A glutamate stands out on one helix of the target, a plasmid stabilization system protein from Hyphomicrobiales, placing a negative charge beside a hydrophobic patch. A 72-residue minibinder faces this site mainly with its fourth and fifth helices.

Target: MIRFTPEAATELEDVLRYLAAHSPEGARNVGARIRQVLSNLSEYPLTGMRTSLEPMRRVAVTPYPYLIFYLPGDDEIIVVGIRHAARDPSSMPDQL

Starting binder: MSIFDVFRERLGDEEFEEAYEKAKKRAEEDGEAELFENLDPDSVDENLRVARYFRDFISPTDHVNVRLDYLA

Predicted complex (target, then binder):
């Protein structure tokens, strides 16, 4: 099962709304890719890269420049952040 | 199929109607009632704009899944 924090849900909304305003096809393509990545995580929750804040992991939304940050769990994955890969490192969820 | 249809499918009729009425009221307060009334189901921009008005009335997970389903 995959759940989203309120913060992650807002961040995903912001990404998709930005894309929809500039490229409706881009929004559809990125949305479809996010769905595929999340589906893969629900089957293989430990495939993301470890971050400095255990147990948080991150996965790239290849080929797009987005990262999904999540907490793997026994029964569920909790998505805690979605970031553009070129964002300021100080804004990434794995910053202390 | 508009994002309202996707919300209804995921939430069920009763939960959708409650959230829709609250979301529409928020949209009216922002001056966006016409966007709700005349939503173009094929306009990705318009559908994602109306979806944000549901944020406070449904779970974050449902909020995400509706968007991804609409775009699929």
């Amino acid at each position: 099962m995959i759940r989203f924090t309120p913060e992650a849900a807002t961040e995903l909304e912001d990404v998709l709304r930005y894309l929809a305003a500039h490229s409706p096809e881009g929004a559809r393509n990125v949305g479809a890719r996010i769905r595929q990545v999340l589906s893969n995580l629900s089957e293989y929750p430990l495939t993301g890269m470890r971050t400095s804040l255990e147990p948080m992991r991150r996965v790239a939304v290849t080929p797009y420049p987005y990262l999904i940050f999540y907490l793997p769990g026994d029964d569920e994955i909790i998505v805690v952040g979605i970031r553009h890969a070129a964002r300021d490192p100080s804004s990434m969820p794995d910053q202390l | 199929m508009s994002i309202f249809d996707v919300f209804r499918e995921r939430l069920g009729d009763e939960e959708f109607e409650e959230a829709y009425e609250k979301a529409k009221k928020r949209a009216e307060e922002d001056g966006e009632a016409e966007l709700f009334e005349n939503l173009d189901p094929d306009s990705v921009d318009e559908n994602l704009r109306v979806a944000r008005y549901f944020r406070d009335f449904i779970s974050p997970t449902d909020h995400v899944n509706v968007r991804l389903d609409y775009l699929a």

All structures and changes in binding here are predicted, not measured. Edits always alter the binder, and the baseline is the best design so far.

## Mutant 1

Problem: Binder Val64 touches target Phe4, Ala9 and Leu12; binder Leu68 touches target Gly31 and Ile34. If p.Val64Phe/p.Leu68Asp were the only difference from the baseline, would binding remain the same?

Solution: No, predicted binding drops sharply. No reliable pose emerges. Crowding at 64 or a buried charge at 68 could be responsible.

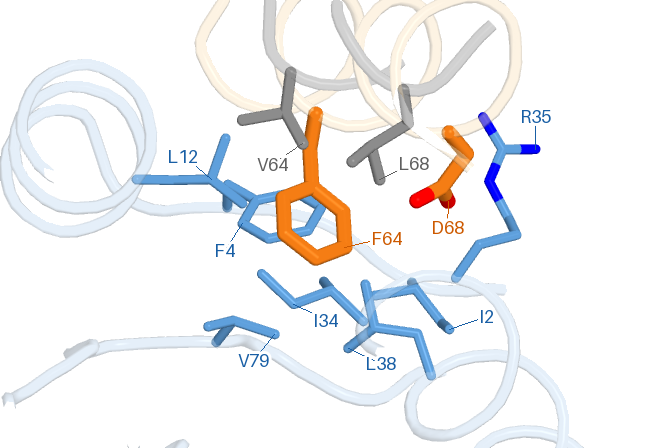
Edits p.Val64Phe/p.Leu68Asp are overlaid on the earlier pose near target Phe4, Leu12 and Ile34, with old side chains gray, new ones orange and target residues blue. In every panel, a dashed line is a polar contact in that particular model; only those that persist from model to model count as bonds in the text.

## Mutant 2

Problem: Binder His63 rests against target Glu13. Is the binder worse after p.His63Tyr?

Solution: Yes, it is predicted to bind worse. Tyrosine adds a hydrogen bond to Glu13, while binder Val44 loses target Ala20. These contacts do not clearly explain the decline.

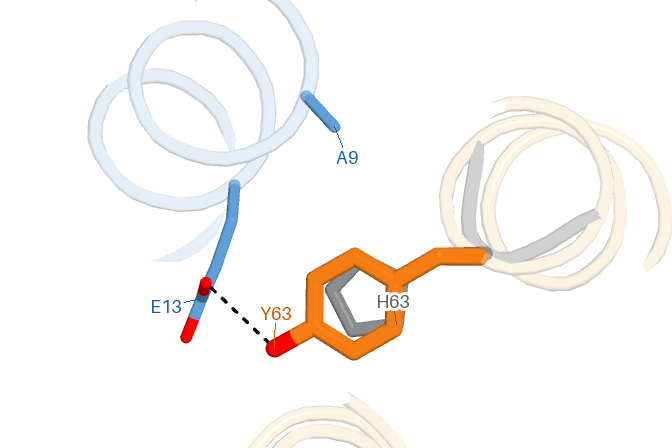
Edit p.His63Tyr beside target Ala9 and Glu13.

## Mutant 3

Problem: Binder Thr61 touches target Arg3 and Phe4, hydrogen-bonding to the latter's backbone. True or false: with p.Thr61Met, binding falls below the baseline.

Solution: True, predicted binding is far weaker. Methionine reaches target Ile2 as well, but the backbone hydrogen bond disappears, probably a costly trade.

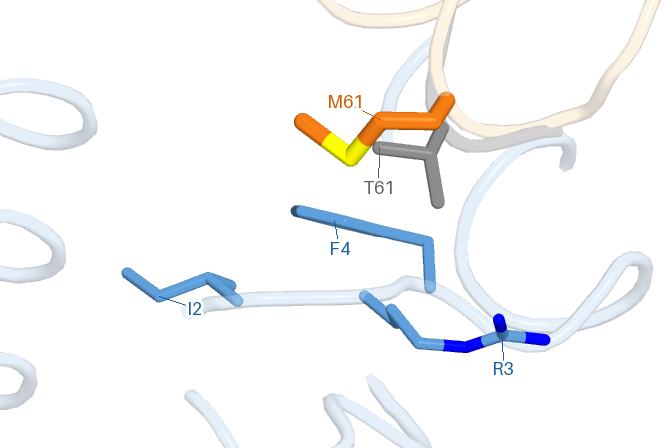
Edit p.Thr61Met beside target Ile2, Arg3 and Phe4.

## Mutant 4

Problem: Binder Thr61 meets target Arg3 and Phe4, and binder His63 meets target Glu13. What is p.Thr61Asp/p.His63Tyr likely to do to binding?

Solution: The prediction is enhanced binding, and both edits enter the baseline. Aspartate keeps the backbone hydrogen bond and adds a salt bridge to Arg3. Tyrosine touches target Ala9 and hydrogen-bonds to Glu13, which loses its bridges to binder Arg55 and Arg67. Since tyrosine alone does worse, aspartate probably drives the gain.

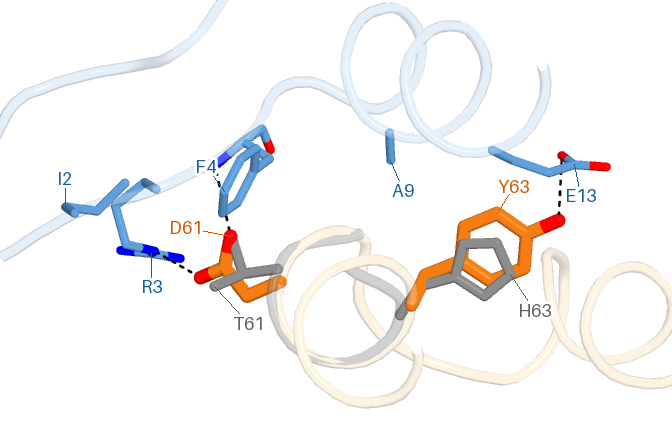
Edits p.Thr61Asp/p.His63Tyr beside target Arg3, Phe4 and Glu13.

## Mutant 5

Problem: Binder Asp61 bonds to target Arg3 and Phe4, and binder Tyr63 to target Glu13. Does p.Asp61Pro/p.Tyr63Phe tend to improve or spoil binding?

Solution: It is predicted to spoil it badly. The pose is uncertain, but neither new side chain can make the old polar bonds, a plausible cause.

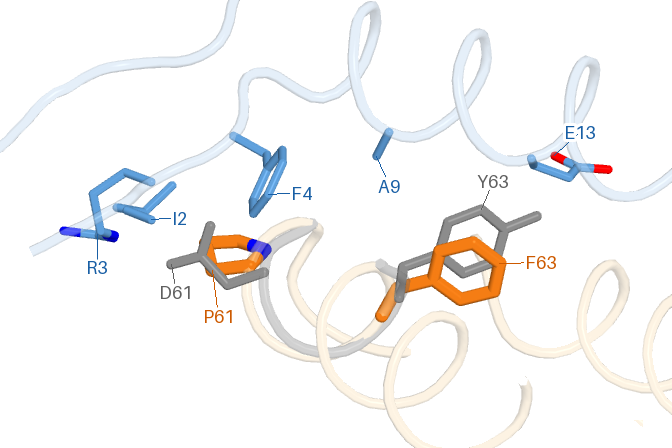
Edits p.Asp61Pro/p.Tyr63Phe overlaid on the earlier pose near target Arg3, Phe4 and Glu13.

## Mutant 6

Problem: Binder Arg67 lies against target Glu13 and Leu16. With p.Arg67Leu as the only difference, would binding stay the same?

Solution: No, predicted binding increases, and the edit joins the baseline. Leucine keeps both contacts and adds target Leu12, apparently suiting this hydrophobic patch. Binder Arg52 and Arg55 gain salt bridges to target Asp14 and Glu13, respectively.

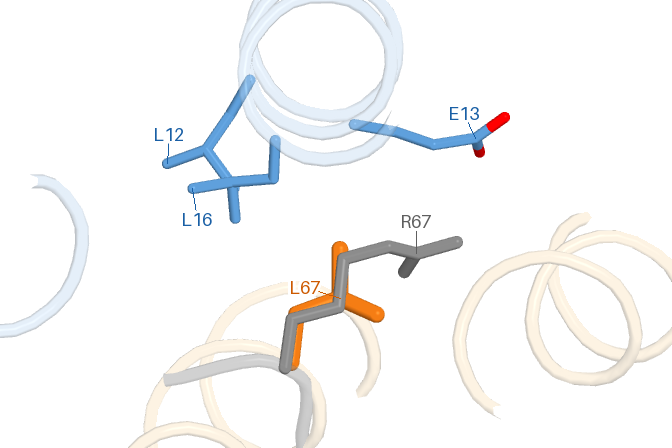
Edit p.Arg67Leu beside target Leu12, Glu13 and Leu16.

## Mutant 7

Problem: Binder Leu68 sits against target Gly31, Ile34 and Arg35. Is the binder worse after p.Leu68Phe?

Solution: No, predicted binding is about the same, so the baseline stands. The ring also reaches target Leu12 and Leu38, suggesting spare room that brings little reward when filled.

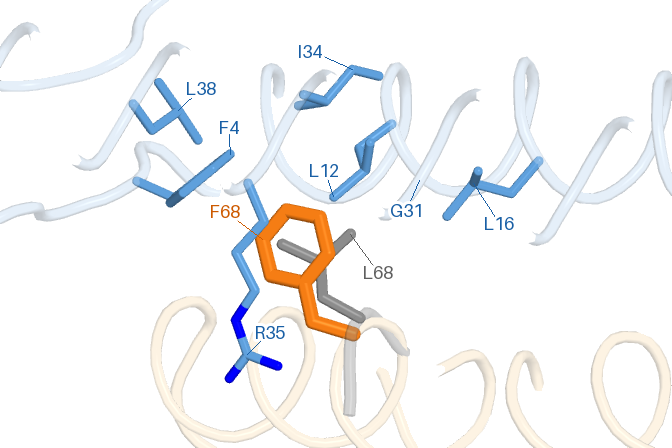
Edit p.Leu68Phe beside target Leu12, Ile34 and Leu38.

## Mutant 8

Problem: Binder Val64 contacts target Phe4, Ala9 and Leu12; binder Leu68 contacts target Gly31, Ile34 and Arg35. True or false: with p.Val64Ala/p.Leu68Phe, binding falls below the baseline.

Solution: False; it is predicted to bind about as well, and neither edit is kept. Alanine retains only Phe4, while the ring adds target Phe4, Leu12 and Leu38, perhaps compensating for its smaller neighbor.

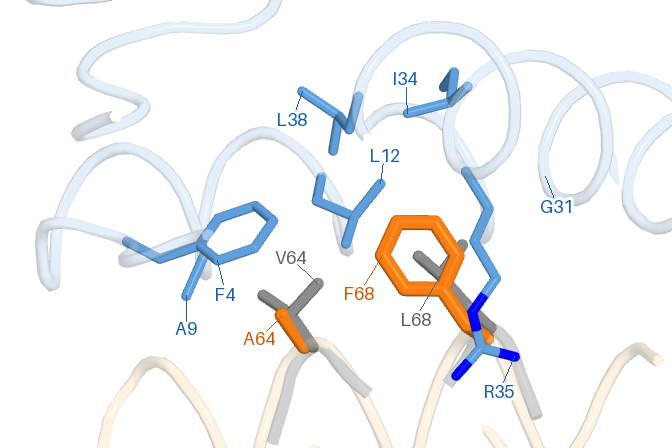
Edits p.Val64Ala/p.Leu68Phe beside target Phe4, Leu12 and Leu38.

## Mutant 9

Problem: Binder Leu48 leans on target Leu16 and Arg17; binder Arg49 only grazes the latter. What is p.Leu48Pro/p.Arg49Glu likely to do to binding?

Solution: Diminish it greatly, by prediction. Proline loses Leu16, glutamate finds no lasting partner, and binder Val44 loses its contacts. Proline may distort the fourth helix, though neither edit is tested alone.

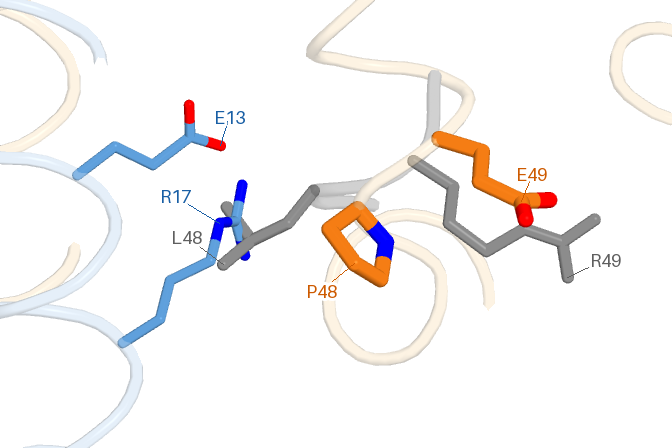
Edits p.Leu48Pro/p.Arg49Glu near target Glu13 and Arg17, with the old binder overlaid on the new pose.

## Mutant 10

Problem: Binder Asn65 makes a backbone hydrogen bond with target Arg35. Does p.Asn65Asp tend to improve or spoil binding?

Solution: It is predicted to spoil it. Aspartate merely brushes Arg35, and binder Leu68 loses target Ile34. An opposite charge seemingly cannot replace a well-placed bond.

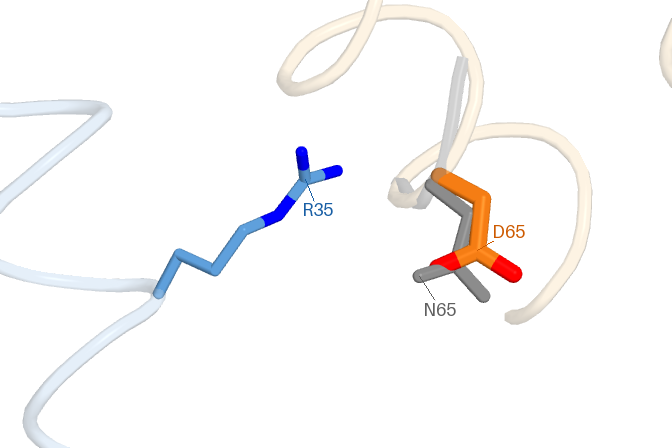
Edit p.Asn65Asp beside target Arg35.

## Mutant 11

Problem: Binder Val44 touches target Ala20 and Pro24; binder Asp69 forms a salt bridge with target Arg35. Would binding remain the same with p.Val44Leu/p.Asp69Glu?

Solution: No, predicted binding decreases. Leucine keeps both contacts, but the longer glutamate loses the bridge. That loss or the added bulk at 44 could be responsible.

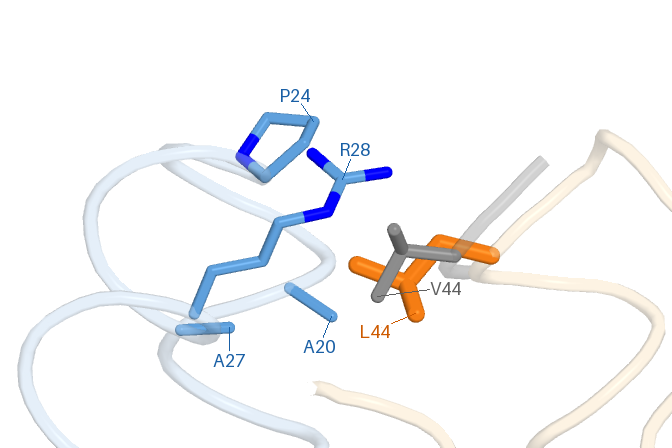
Edit p.Val44Leu beside target Ala20 and Pro24.

## Mutant 12

Problem: Binder Val44 rests on target Ala20 and Pro24. Is the binder worse after p.Val44Tyr?

Solution: Yes, predicted binding is weaker. Tyrosine keeps only Pro24, and binder Leu48 and Leu67 both lose target Leu16. The ring may nudge the binder off that patch.

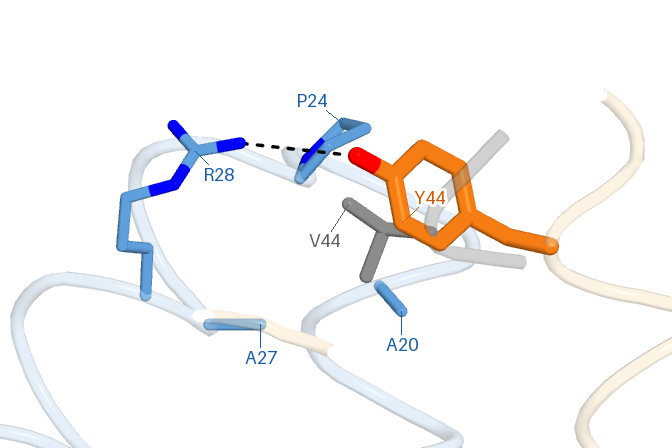
Edit p.Val44Tyr beside target Ala20 and Pro24.

## Mutant 13

Problem: Binder Asp61 bonds to target Arg3 and the Phe4 backbone. True or false: with p.Asp61Leu, binding falls below the baseline.

Solution: True, predicted binding falls steeply. Leucine touches Phe4 but makes neither bond. As with methionine, hydrophobic contact seems a poor substitute for an oxygen that accepts a hydrogen bond.

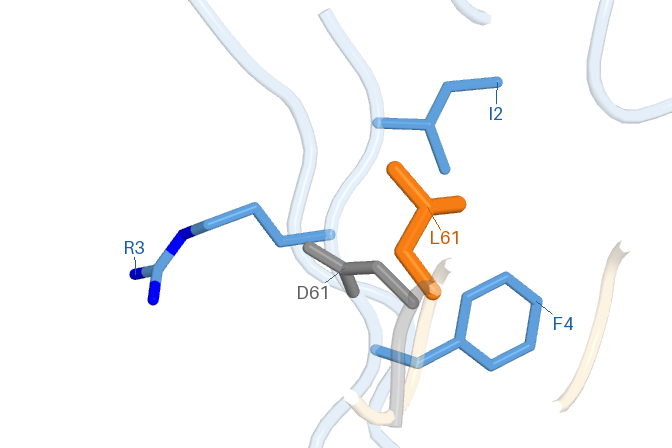
Edit p.Asp61Leu beside target Ile2, Arg3 and Phe4.

## Mutant 14

Problem: Target Glu13 has a salt bridge with binder Arg55 and a hydrogen bond with binder Tyr63. What is p.Arg55Leu/p.Tyr63Asn likely to do to binding?

Solution: A large loss is predicted. Both shorter replacements scarcely reach Glu13, probably leaving its charge short of partners. Their separate shares are unknown.

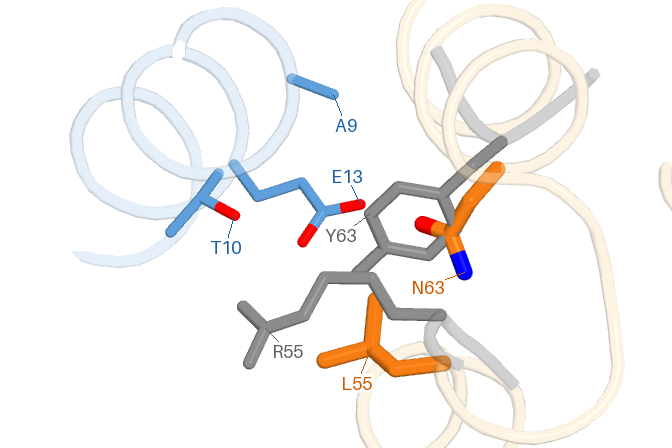
Edits p.Arg55Leu/p.Tyr63Asn beside target Ala9, Thr10 and Glu13.

## Mutant 15

Problem: Binder Val44 touches target Ala20 and Pro24; binder Arg52 bridges to target Glu13 and Asp14, close to target Arg17. Does p.Val44Pro/p.Arg52Met tend to improve or spoil binding?

Solution: Neither, by prediction, and the baseline stays. Proline keeps Pro24, while methionine only skims Glu13 and Arg17. Relief of repulsion from Arg17 may offset the lost bridges.

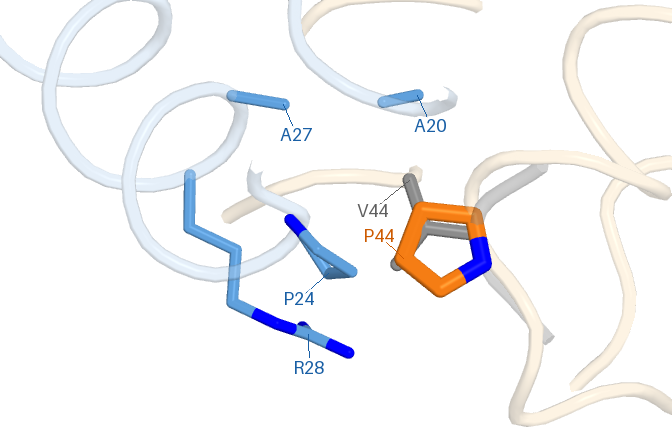
Edit p.Val44Pro beside target Ala20 and Pro24.

## Mutant 16

Problem: Binder Arg49 grazes target Arg17; binder Leu71 contacts target Leu16, Ala27 and Arg28. Would binding remain the same with p.Arg49Ala/p.Leu71Phe?

Solution: No, it is expected to decrease. Alanine makes no stable contact. Phenylalanine gains target Ala20 but loses Arg28, including a backbone hydrogen bond. The ring may displace binder Val44 and Leu48, which lose contacts, though its effect is not isolated.

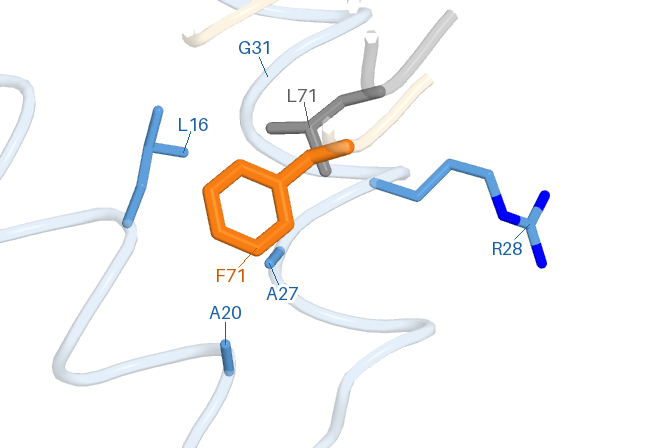
Edit p.Leu71Phe beside target Leu16, Ala20 and Arg28.

## Mutant 17

Problem: Binder Val44 meets target Ala20 and Pro24. Is the binder worse after p.Val44Phe?

Solution: Yes, it is predicted to bind worse. Like tyrosine, phenylalanine keeps only Pro24, and binder Leu48 and Leu67 lose target Leu16. This suggests that bulk matters here more than the hydroxyl.

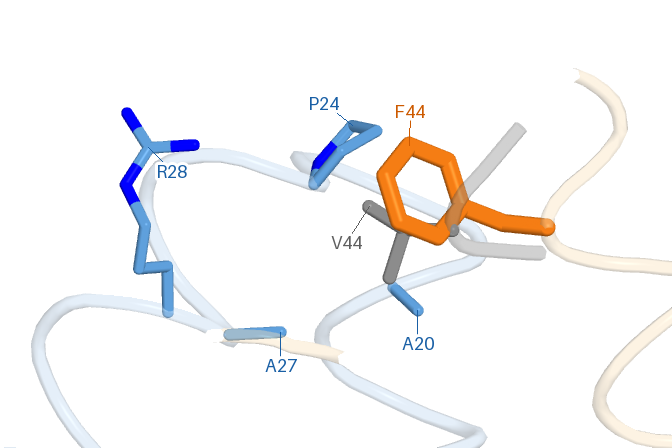
Edit p.Val44Phe beside target Ala20 and Pro24.

## What the target favors

The best design is mutant 6, carrying p.Thr61Asp/p.His63Tyr/p.Arg67Leu. It is predicted to bind far better than the start, with a confidently modelled interface.

Final binder: MSIFDVFRERLGDEEFEEAYEKAKKRAEEDGEAELFENLDPDSVDENLRVARYFRDFISPDDYVNVLLDYLA

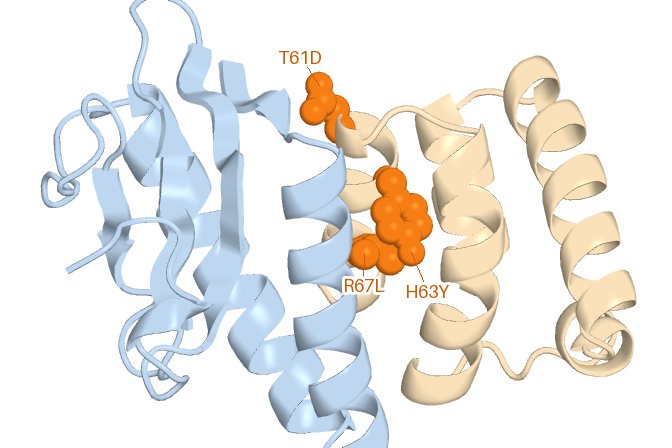
The final complex, with the target pale blue, the binder pale orange and changed side chains as orange spheres.

The predictions favor a hydrophobic core edged by polar bonds. Binder position 61 needs a short hydrogen-bond acceptor for the target Phe4 backbone, preferably aspartate, which also pairs with target Arg3. Binder Val64, Leu67, Leu68 and Leu71, supported by Leu48, cover the patch around target Leu12 and Leu16. Binder Arg55 and Tyr63 together serve target Glu13, while binder Asn65 and Asp69 hold target Arg35.

On the binder, the predictions tolerate phenylalanine at 68 but favor a compact residue at 44. They disfavor hydrophobic residues at 61 and aspartate at 65. Less certainly, because the edits are paired, they argue against charge at 68, proline at 48, glutamate at 69 and aromatic rings at 64 or 71.